User: The target is 2-amino-4-hydroxy-6-hydroxymethyldihydropteridine diphosphokinase from Moraxella cuniculi, and the binder is a 94-residue minibinder.

Target sequence: MKVQEAVLCLGSNYRAEQGFDVALDKLGRLGSLRLSQVIQGADIEARSSLIYHNVCVHLQLYQDIAHDSLQQQLKQIEKLCGRDEHKKTAEFDYQVALDIDILAVCIKNNWQVNPKRLPFKAHERIGIQQLASFLL

Starting design: ERPFFAFERLSPAERQRLVDFFRERFGLTSPREHRRFMVRFQLALQEFLDLVEGDDRDAPFEFEGMSREEFDELLEELERLFGPDFRDRQRFRQ

Predicted structure:
């Protein structure tokens, strides 16, 4: 099954400018992009100073690709951002330089959402409202 | 492709004026450059506002070669163009 379009959520709590810059450059080579506004997250887990930023992306692929191929490319992009700069220390155990989640895909002109991801998280709903409100 | 910057709080005309303002001010030549710039701008805005709220006057800040003071001047100009609540309208928190 070949993906035509996707809605993605990029997230970072560590060097988000660099991670988003790399991600958007690589994703822009795969297709046309529309972006949500960047959403700043509250600290959910602990009293750490790490602030999450998220931006949702609507990707319209120039060439349809298999779902697994899309996932592999997204994983590769994540590794580019985190490979050399992701260091585990007691102080920064939960640093995420870049995380890319697939929120929805369009296959054969039908949009699909993984039921395990429902309900969408608050920041995902904000981004989806801006990019693809019909999914809500 | 035009950069899309989701501004539910700005009209289409206001969005175009903002795009034109940034293109002229920062010499942006392509939709890709504009898209990249807008993400960077939003991150910088959020950082700037956090520093102001925390009264952290010694924290380093830079955006596109601008100091903290120069960035504040940019925001004041945007508020004159788009209204005094511009910085709050361009900030999204969950």
């Amino acid at each position: 099954m070949k993906v035509q379009e996707a809605v993605l959520c990029l997230g970072s709590n560590y060097r988000a400018e660099q991670g988003f810059d790399v991600a958007l450059d690589k994703l822009g080579r795969l297709g046309s992009l529309r972006l949500s506004q960047v959403i700043q997250g509250a600290d959910i887990e602990a009293r750490s100073s790490l602030i999450y930023h998220n931006v949702c992306v609507h990707l319209q692929l120039y060439q349809d690709i298999a779902h697994d191929s899309l996932q592999q490319q997204l994983k590769q992009i994540e590794k580019l951002c985190g490979r050399d700069e992701h260091k585990k220390t007691a102080e920064f155990d939960y640093q995420v330089a870049l995380d890319i989640d697939i929120l929805a895909v369009c296959i054969k002109n039908n949009w699909q959402v993984n039921p395990k991801r429902l309900p969408f998280k608050a920041h995902e709903r904000i981004g989806i409202q801006q990019l693809a409100s019909f999914l809500l | 492709e035009r950069p899309f910057f989701a501004f539910e709080r700005l009209s289409p005309a206001e969005r175009q004026r903002l795009v034109d303002f940034f293109r002229e001010r920062f010499g942006l030549t392509s939709p890709r450059e504009h898209r990249r710039f807008m993400v960077r701008f939003q991150l910088a805005l959020q950082e700037f506002l956090d520093l102001v709220e925390g009264d952290d006057r010694d924290a380093p800040f830079e955006f596109e070669g601008m100091s903290r003071e120069e960035f504040d001047e940019l925001l004041e100009e945007l508020e004159r163009l788009f209204g005094p609540d511009f910085r709050d309208r361009q900030r999204f928190r969950q």

How does the design sit on the target?

Model: Every structure and outcome here is computed, so the verdicts reflect predicted interfaces and no measured affinities. The binder's second helix lies across a target helix bearing Glu17, Phe20, Asp21 and Asp25, and reaches the neighbouring stretch from Leu33 to Gln40. The binder's N-terminal loop meets the target's Ser36, Gln37 and Gln130, while its C-terminal tail runs alongside Gln40 toward His123. This design is the first incumbent, the running best against which each variant is compared.

User: Would ordering F7R give me a better binder than I have now?

Model: No, a worse one is predicted. Phe7, in the binder's N-terminal loop, rests against the target's Gln37, whereas arginine finds no lasting partner. The binder's Arg9 picks up the target's Gln130, but that apparently cannot replace a flat ring lying against the surface.

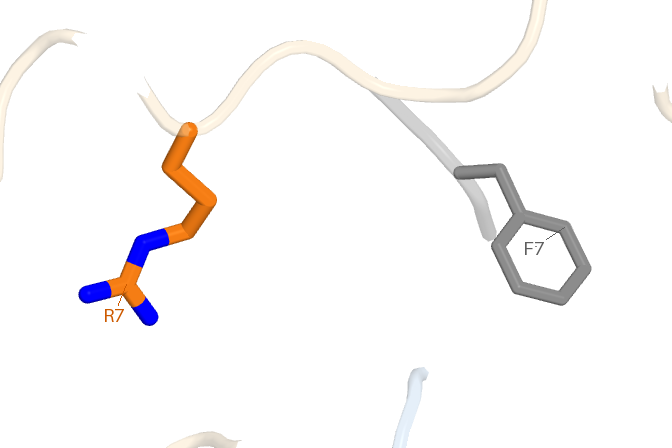
F7R, with the old binder overlaid on the new pose and no target residue near enough to draw; close-ups show old side chains in gray, new ones in orange and target residues in blue. Here and below, any dashes link polar atoms that lie close in one sampled model; the discussion ignores those that don't recur across predictions.

User: What would you expect if L43W were tested against the target?

Model: Expect much weaker binding. Leu43, on the binder's second helix, nestles among the target's Ala16, Glu17, Phe20 and His53. With tryptophan, no reliable binding arrangement emerges. Its double ring is probably too large for a space that leucine already fills.

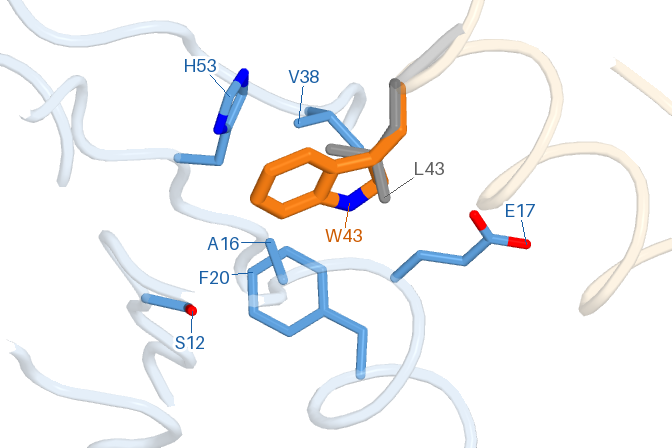
L43W overlaid on the earlier pose, among the target's Ala16, Glu17, Phe20 and His53.

User: Is binding lost with A6K?

Model: Yes, predicted binding declines sharply. Ala6, in the binder's N-terminal loop, tucks against the target's Ser36 and Gln130, and lysine keeps neither contact. A methyl group may allow a close approach that a long, charged side chain prevents.

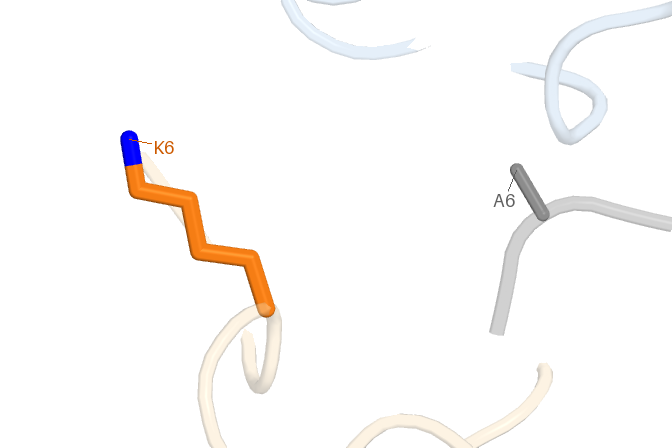
A6K, with the old binder overlaid on the new pose and no target residue within drawing range.

User: Does R36F strengthen or weaken the complex?

Model: It weakens it in the model. Arg36, on the binder's second helix, forms a salt bridge with the target's Asp21. Phenylalanine touches Asp21, Leu24 and Asp25 but cannot pair with a charge. On this acidic patch, wider contact seems a poor trade for the salt bridge.

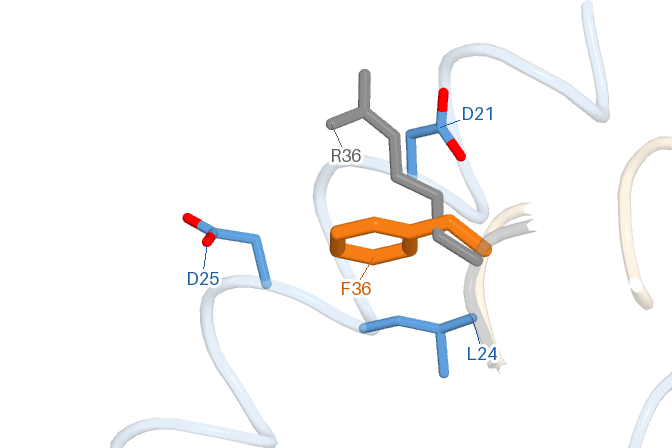
R36F beside the target's Asp21, Leu24 and Asp25.

User: True or false: E8T would cost the binder some of its binding.

Model: True, a loss is predicted. Glu8, in the binder's N-terminal loop, leans on the target's Gln130. The shorter threonine hydrogen-bonds to the target's Gln37 instead, and the binder's Arg36 loses some of its fit against Asp21. The new bond apparently does not cover those losses.

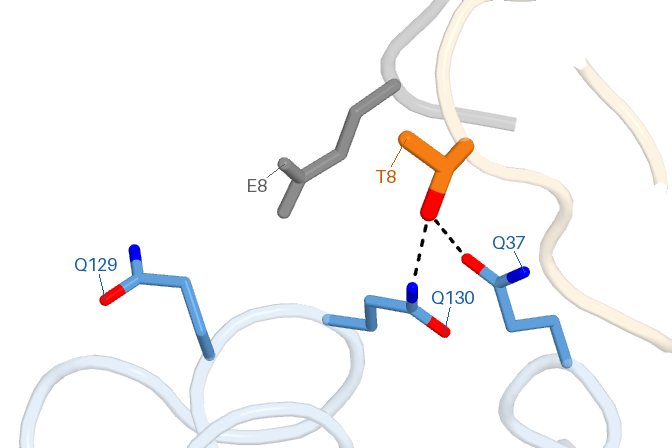
E8T near the target's Gln37, Gln129 and Gln130.

User: Would a variant with E1L, R36K and L43W give me a better binder?

Model: No, it is predicted to be far worse, with no dependable placement on the target. The binder's Glu1, at the chain's start, has no stable contact to lose, and lysine retains the positive charge of Arg36. L43W is the likeliest cause, since it is so damaging alone, though the other substitutions may contribute.

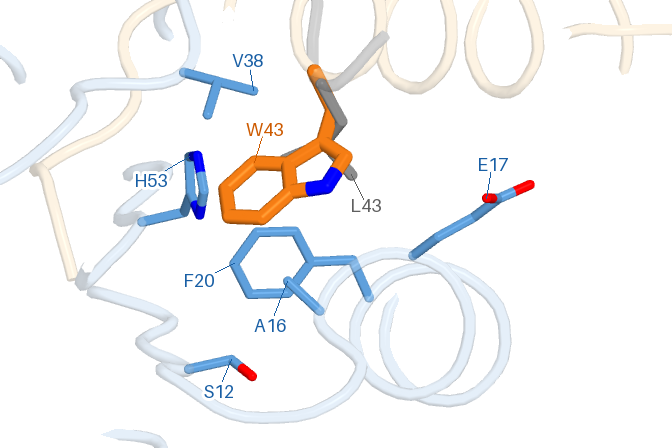
L43W from this variant overlaid on the earlier pose, near the target's Ala16, Glu17, Phe20 and His53.

User: What would you expect from F92E, R93H and Q94L together?

Model: Expect far weaker binding. All three lie in the binder's tail. Phe92 covers the target's Gln37, Ile39 and Ile126, Arg93 only grazes the surface, and Gln94 hydrogen-bonds to the target's His123. The variant has no well-defined docking. Placing a charge against isoleucines and removing a hydrogen-bonding amide could both hurt, but their effects cannot be separated.

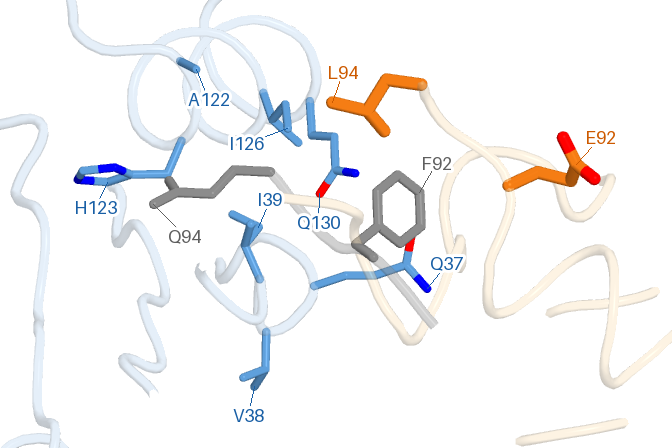
Q94L and F92E overlaid on the earlier pose, near the target's Gln37, Ile39, His123 and Ile126.

User: Is binding lost with F92V?

Model: No, a large gain is predicted, and this variant becomes the incumbent. Valine gives up the ring's contact with the target's Ile126 but keeps Gln37, Ile39 and the backbone hydrogen bond with Gln40. The backbone of the binder's Arg89 also gains a hydrogen bond to Gln37. A compact, branched side chain suits an extended backbone and may let the tail settle more comfortably.

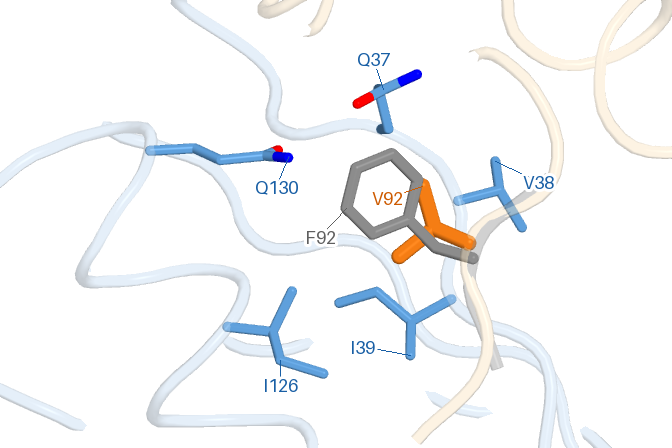
F92V beside the target's Gln37, Val38, Ile39 and Ile126.

User: Does Q42N strengthen or weaken the complex?

Model: It weakens it greatly, by prediction. Gln42, on the binder's second helix, hydrogen-bonds to the backbone of the target's Val38. Asparagine offers the same amide on a chain one carbon shorter, yet the model cannot place this variant with confidence. The bond probably depends on glutamine's reach.

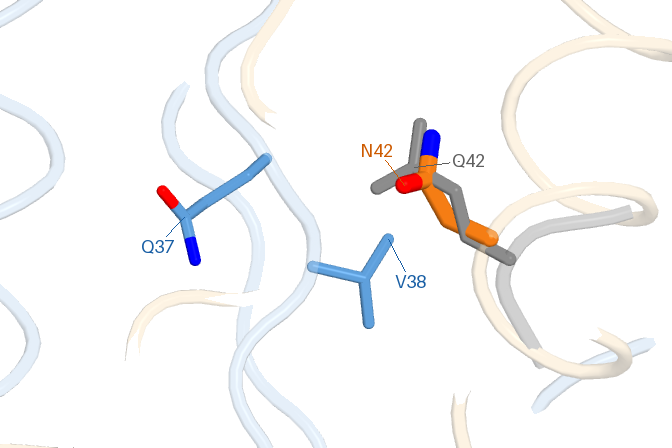
Q42N next to the target's Gln37 and Val38.

User: True or false: V92A would cost the binder some of its binding.

Model: True, and the predicted loss is large. The binder's Val92 fits against the target's Gln37 and Ile39, and trimming it to alanine leaves no convincing complex. Smaller is therefore not simply better here: the tail seems to need some nonpolar bulk to hold it down.

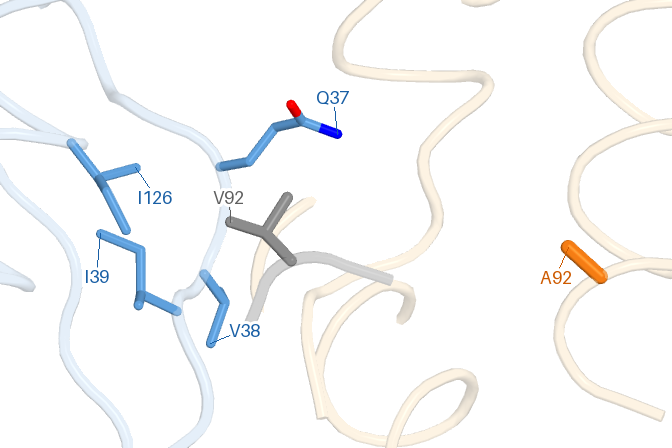
V92A overlaid on the earlier pose, near the target's Gln37, Val38, Ile39 and Ile126.

User: Would ordering L10F, R15L and Q46F together give me a better binder?

Model: Yes, a far better one is predicted, and it becomes the incumbent. On the binder's second helix, Gln46 hydrogen-bonds to the target's His53 and Val38 backbone. Phenylalanine trades those bonds for a broad nonpolar face against Val38, Gln40 and His53. The binder's new Phe10, in the N-terminal loop, just brushes the target's Gln37, while position 15, in the first helix, has no steady contact before or after.

Elsewhere, the binder's Arg2 gains a hydrogen bond to the target's Gln60, and Phe7 settles against Ser36 and Gln37. The binder's Ala6 loses Gln130, and its Asp50 loses a hydrogen bond to Gln40. Q46F changes the interface most directly, but no variant isolates it, so the credit belongs to the set.

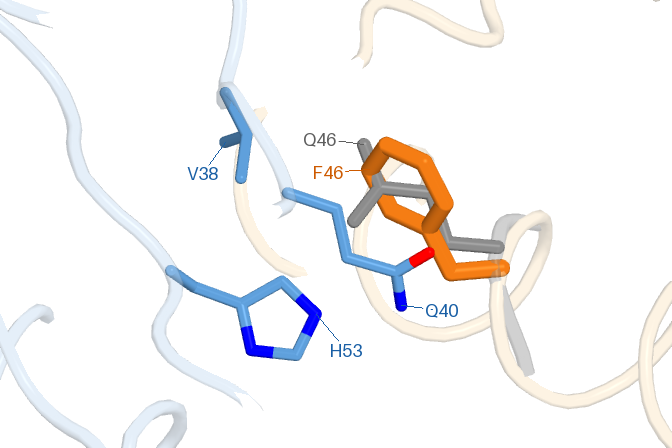
Q46F beside the target's Val38, Gln40 and His53.

User: What would you expect if F4Y, E8M and R35K were applied?

Model: Expect weaker binding. In the binder's N-terminal loop, Tyr4 keeps the backbone bond with the target's Leu35, and Met8 keeps glutamate's contacts with Gln37 and Gln130. On the second helix, Lys35 still touches the target's Leu33 and Leu35 and adds a hydrogen bond to the Leu33 backbone.

The cost may lie elsewhere: the binder's Arg32 leaves its salt bridge with the target's Asp25 for Gly28, and Arg2 loses its bond to Gln60. Which substitution causes this is unclear.

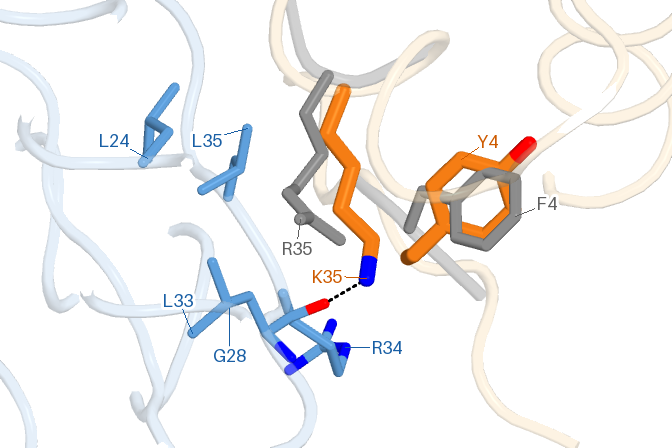
R35K and F4Y near the target's Leu33, Arg34 and Leu35.

User: Is binding lost with E8D, R36L and L43R?

Model: Yes, predicted binding falls steeply, and no trustworthy pose remains. In the binder, Asp8 shortens the side chain facing the target's Gln130, Leu36 cannot form the salt bridge with Asp21, and Arg43 brings a long, charged group into leucine's snug site. The target's nearby Glu17 apparently offers no rescue, though the blame cannot be divided.

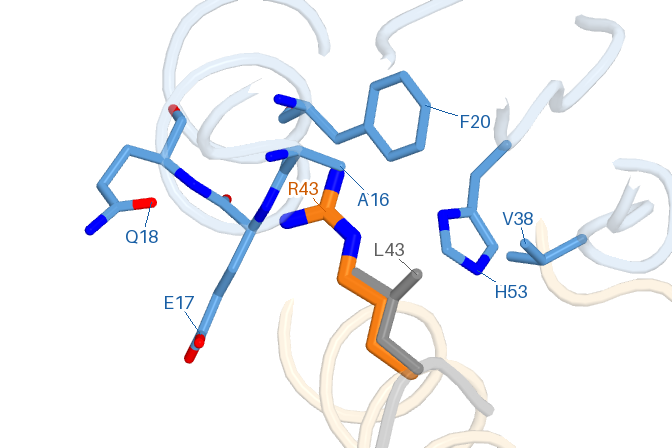
L43R overlaid on the earlier pose, among the target's Ala16, Glu17, Phe20 and His53.

User: Do F7N, R36Y and L43Q strengthen or weaken the complex?

Model: They weaken it greatly in the model, leaving the binder's position uncertain. The binder loses the ring against the target's Ser36 and Gln37, the charge paired with Asp21, and the nonpolar side chain beside Ala16 and His53. All three positions also suffer under other single substitutions, so any of them could contribute.

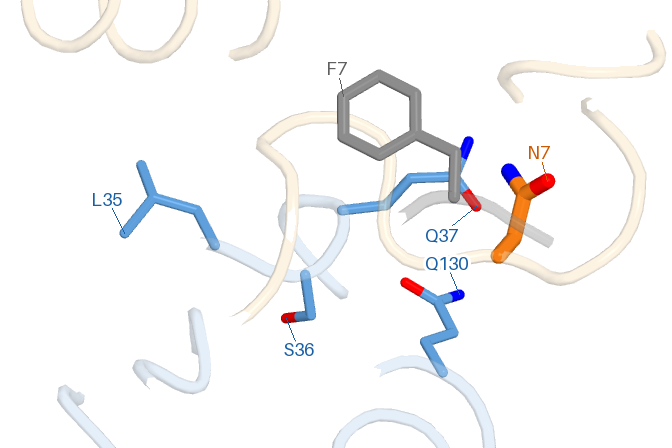
F7N overlaid on the earlier pose, near the target's Leu35, Ser36, Gln37 and Gln130.

User: True or false: R2P, E8D and F46Y would cost the binder some of its binding.

Model: True, binding is predicted to drop. Arg2, in the binder's N-terminal loop, hydrogen-bonds to the target's Ser32, His58 and Gln60. Proline removes that network, although it also relieves a clash of like charges with the target's Arg34. The binder's Asp8 hydrogen-bonds to Gln130 but loses the backbone bond to Gln37. Its Tyr46 keeps the ring contacts and adds a bond to the target's Val38 backbone. The lost bonds plausibly outweigh the new ones, but no substitution is isolated.

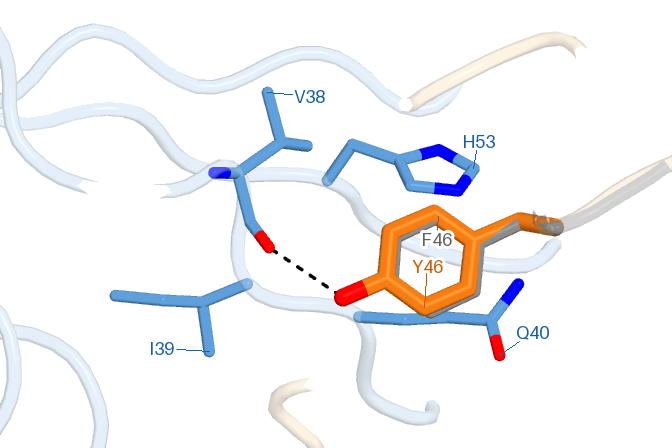
F46Y beside the target's Val38, Ile39, Gln40 and His53.

User: Would a variant with F46Y, V92I and Q94R be a better binder?

Model: No, it is predicted to be far worse. The binder's Tyr46 again bonds to the target's Val38 backbone, and Ile92 reaches Ile126. Its Arg94 keeps glutamine's bonds to Gln40 and His123 while adding contacts with Ala42 and Ile44. At the other end, the binder's Phe7 loses Ser36 and Glu8 loses Gln130, though Ala6 regains the latter. These contacts do not explain so large a decline.

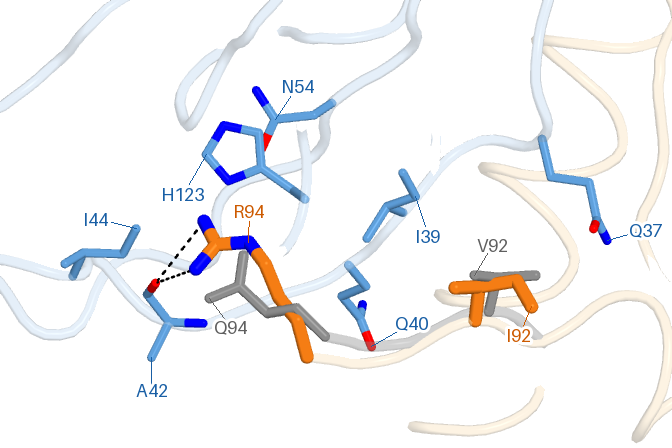
Q94R and V92I near the target's Ile39, Gln40, Ala42, Ile44 and His123.

User: What would you expect from P3E, L43A and D50I?

Model: Expect much weaker binding, with no credible docked structure. The binder's Pro3, in the N-terminal loop, only skims the target's Leu33 and Arg34, and its Asp50, on the second helix, hardly reaches Gln40. Shrinking Leu43 probably leaves a gap beside the target's Ala16, Glu17 and His53. That makes L43A the main suspect, though it is not tested alone.

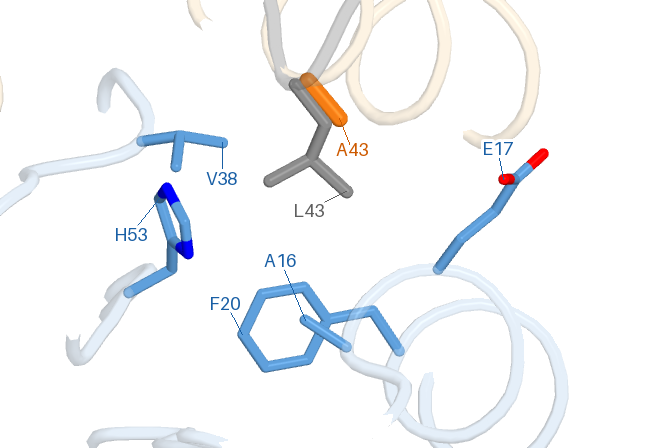
L43A overlaid on the earlier pose, among the target's Ala16, Glu17, Phe20 and His53.

User: Which design is best overall?

Model: The incumbent carrying F92V, L10F, R15L and Q46F. It is predicted to be far better than the start, and its interface is modelled with confidence.

Final design: ERPFFAFERFSPAELQRLVDFFRERFGLTSPREHRRFMVRFQLALFEFLDLVEGDDRDAPFEFEGMSREEFDELLEELERLFGPDFRDRQRVRQ

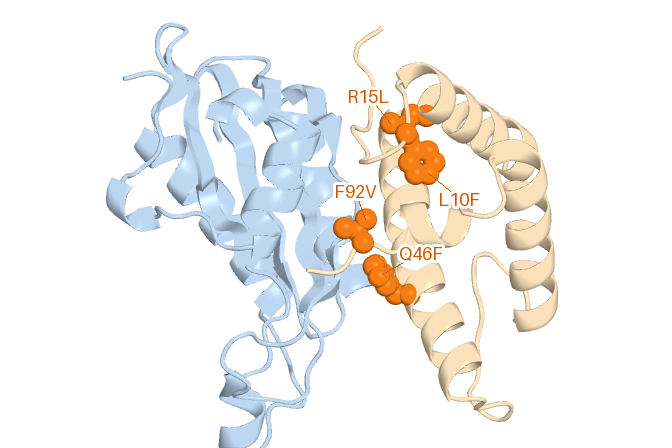
The whole final complex, with the target in pale blue, the binder in pale orange and side chains that differ from the start as orange spheres.

User: What does this target want from a binder?

Model: On the binder's second helix, the predictions favor leucine at 43, against the target's Ala16, Glu17 and His53, and glutamine at 42, long enough to reach the Val38 backbone. Phenylalanine at 46 belongs to the best design, with its benefit seen only alongside Phe10 and Leu15. Arginines at 32, 36 and 40 match the target's Asp25, Asp21 and Glu17, with the clearest evidence at 36.

At the binder's ends, they favor backbone hydrogen bonds with the target's Leu35 and Gln40, supported by a small Ala6, an aromatic Phe7, a long Glu8 and a compact, nonpolar Val92. The hydrogen-bonding Arg2 and Gln94 also look worth keeping, though neither is changed alone.

The predictions argue against bulk at 43, long charged side chains at 6 and 7, an uncharged residue at 36, and trimming Gln42 or Val92. They also warn against adding contacts for their own sake, since several variants touch more of the target and are still predicted to bind less well.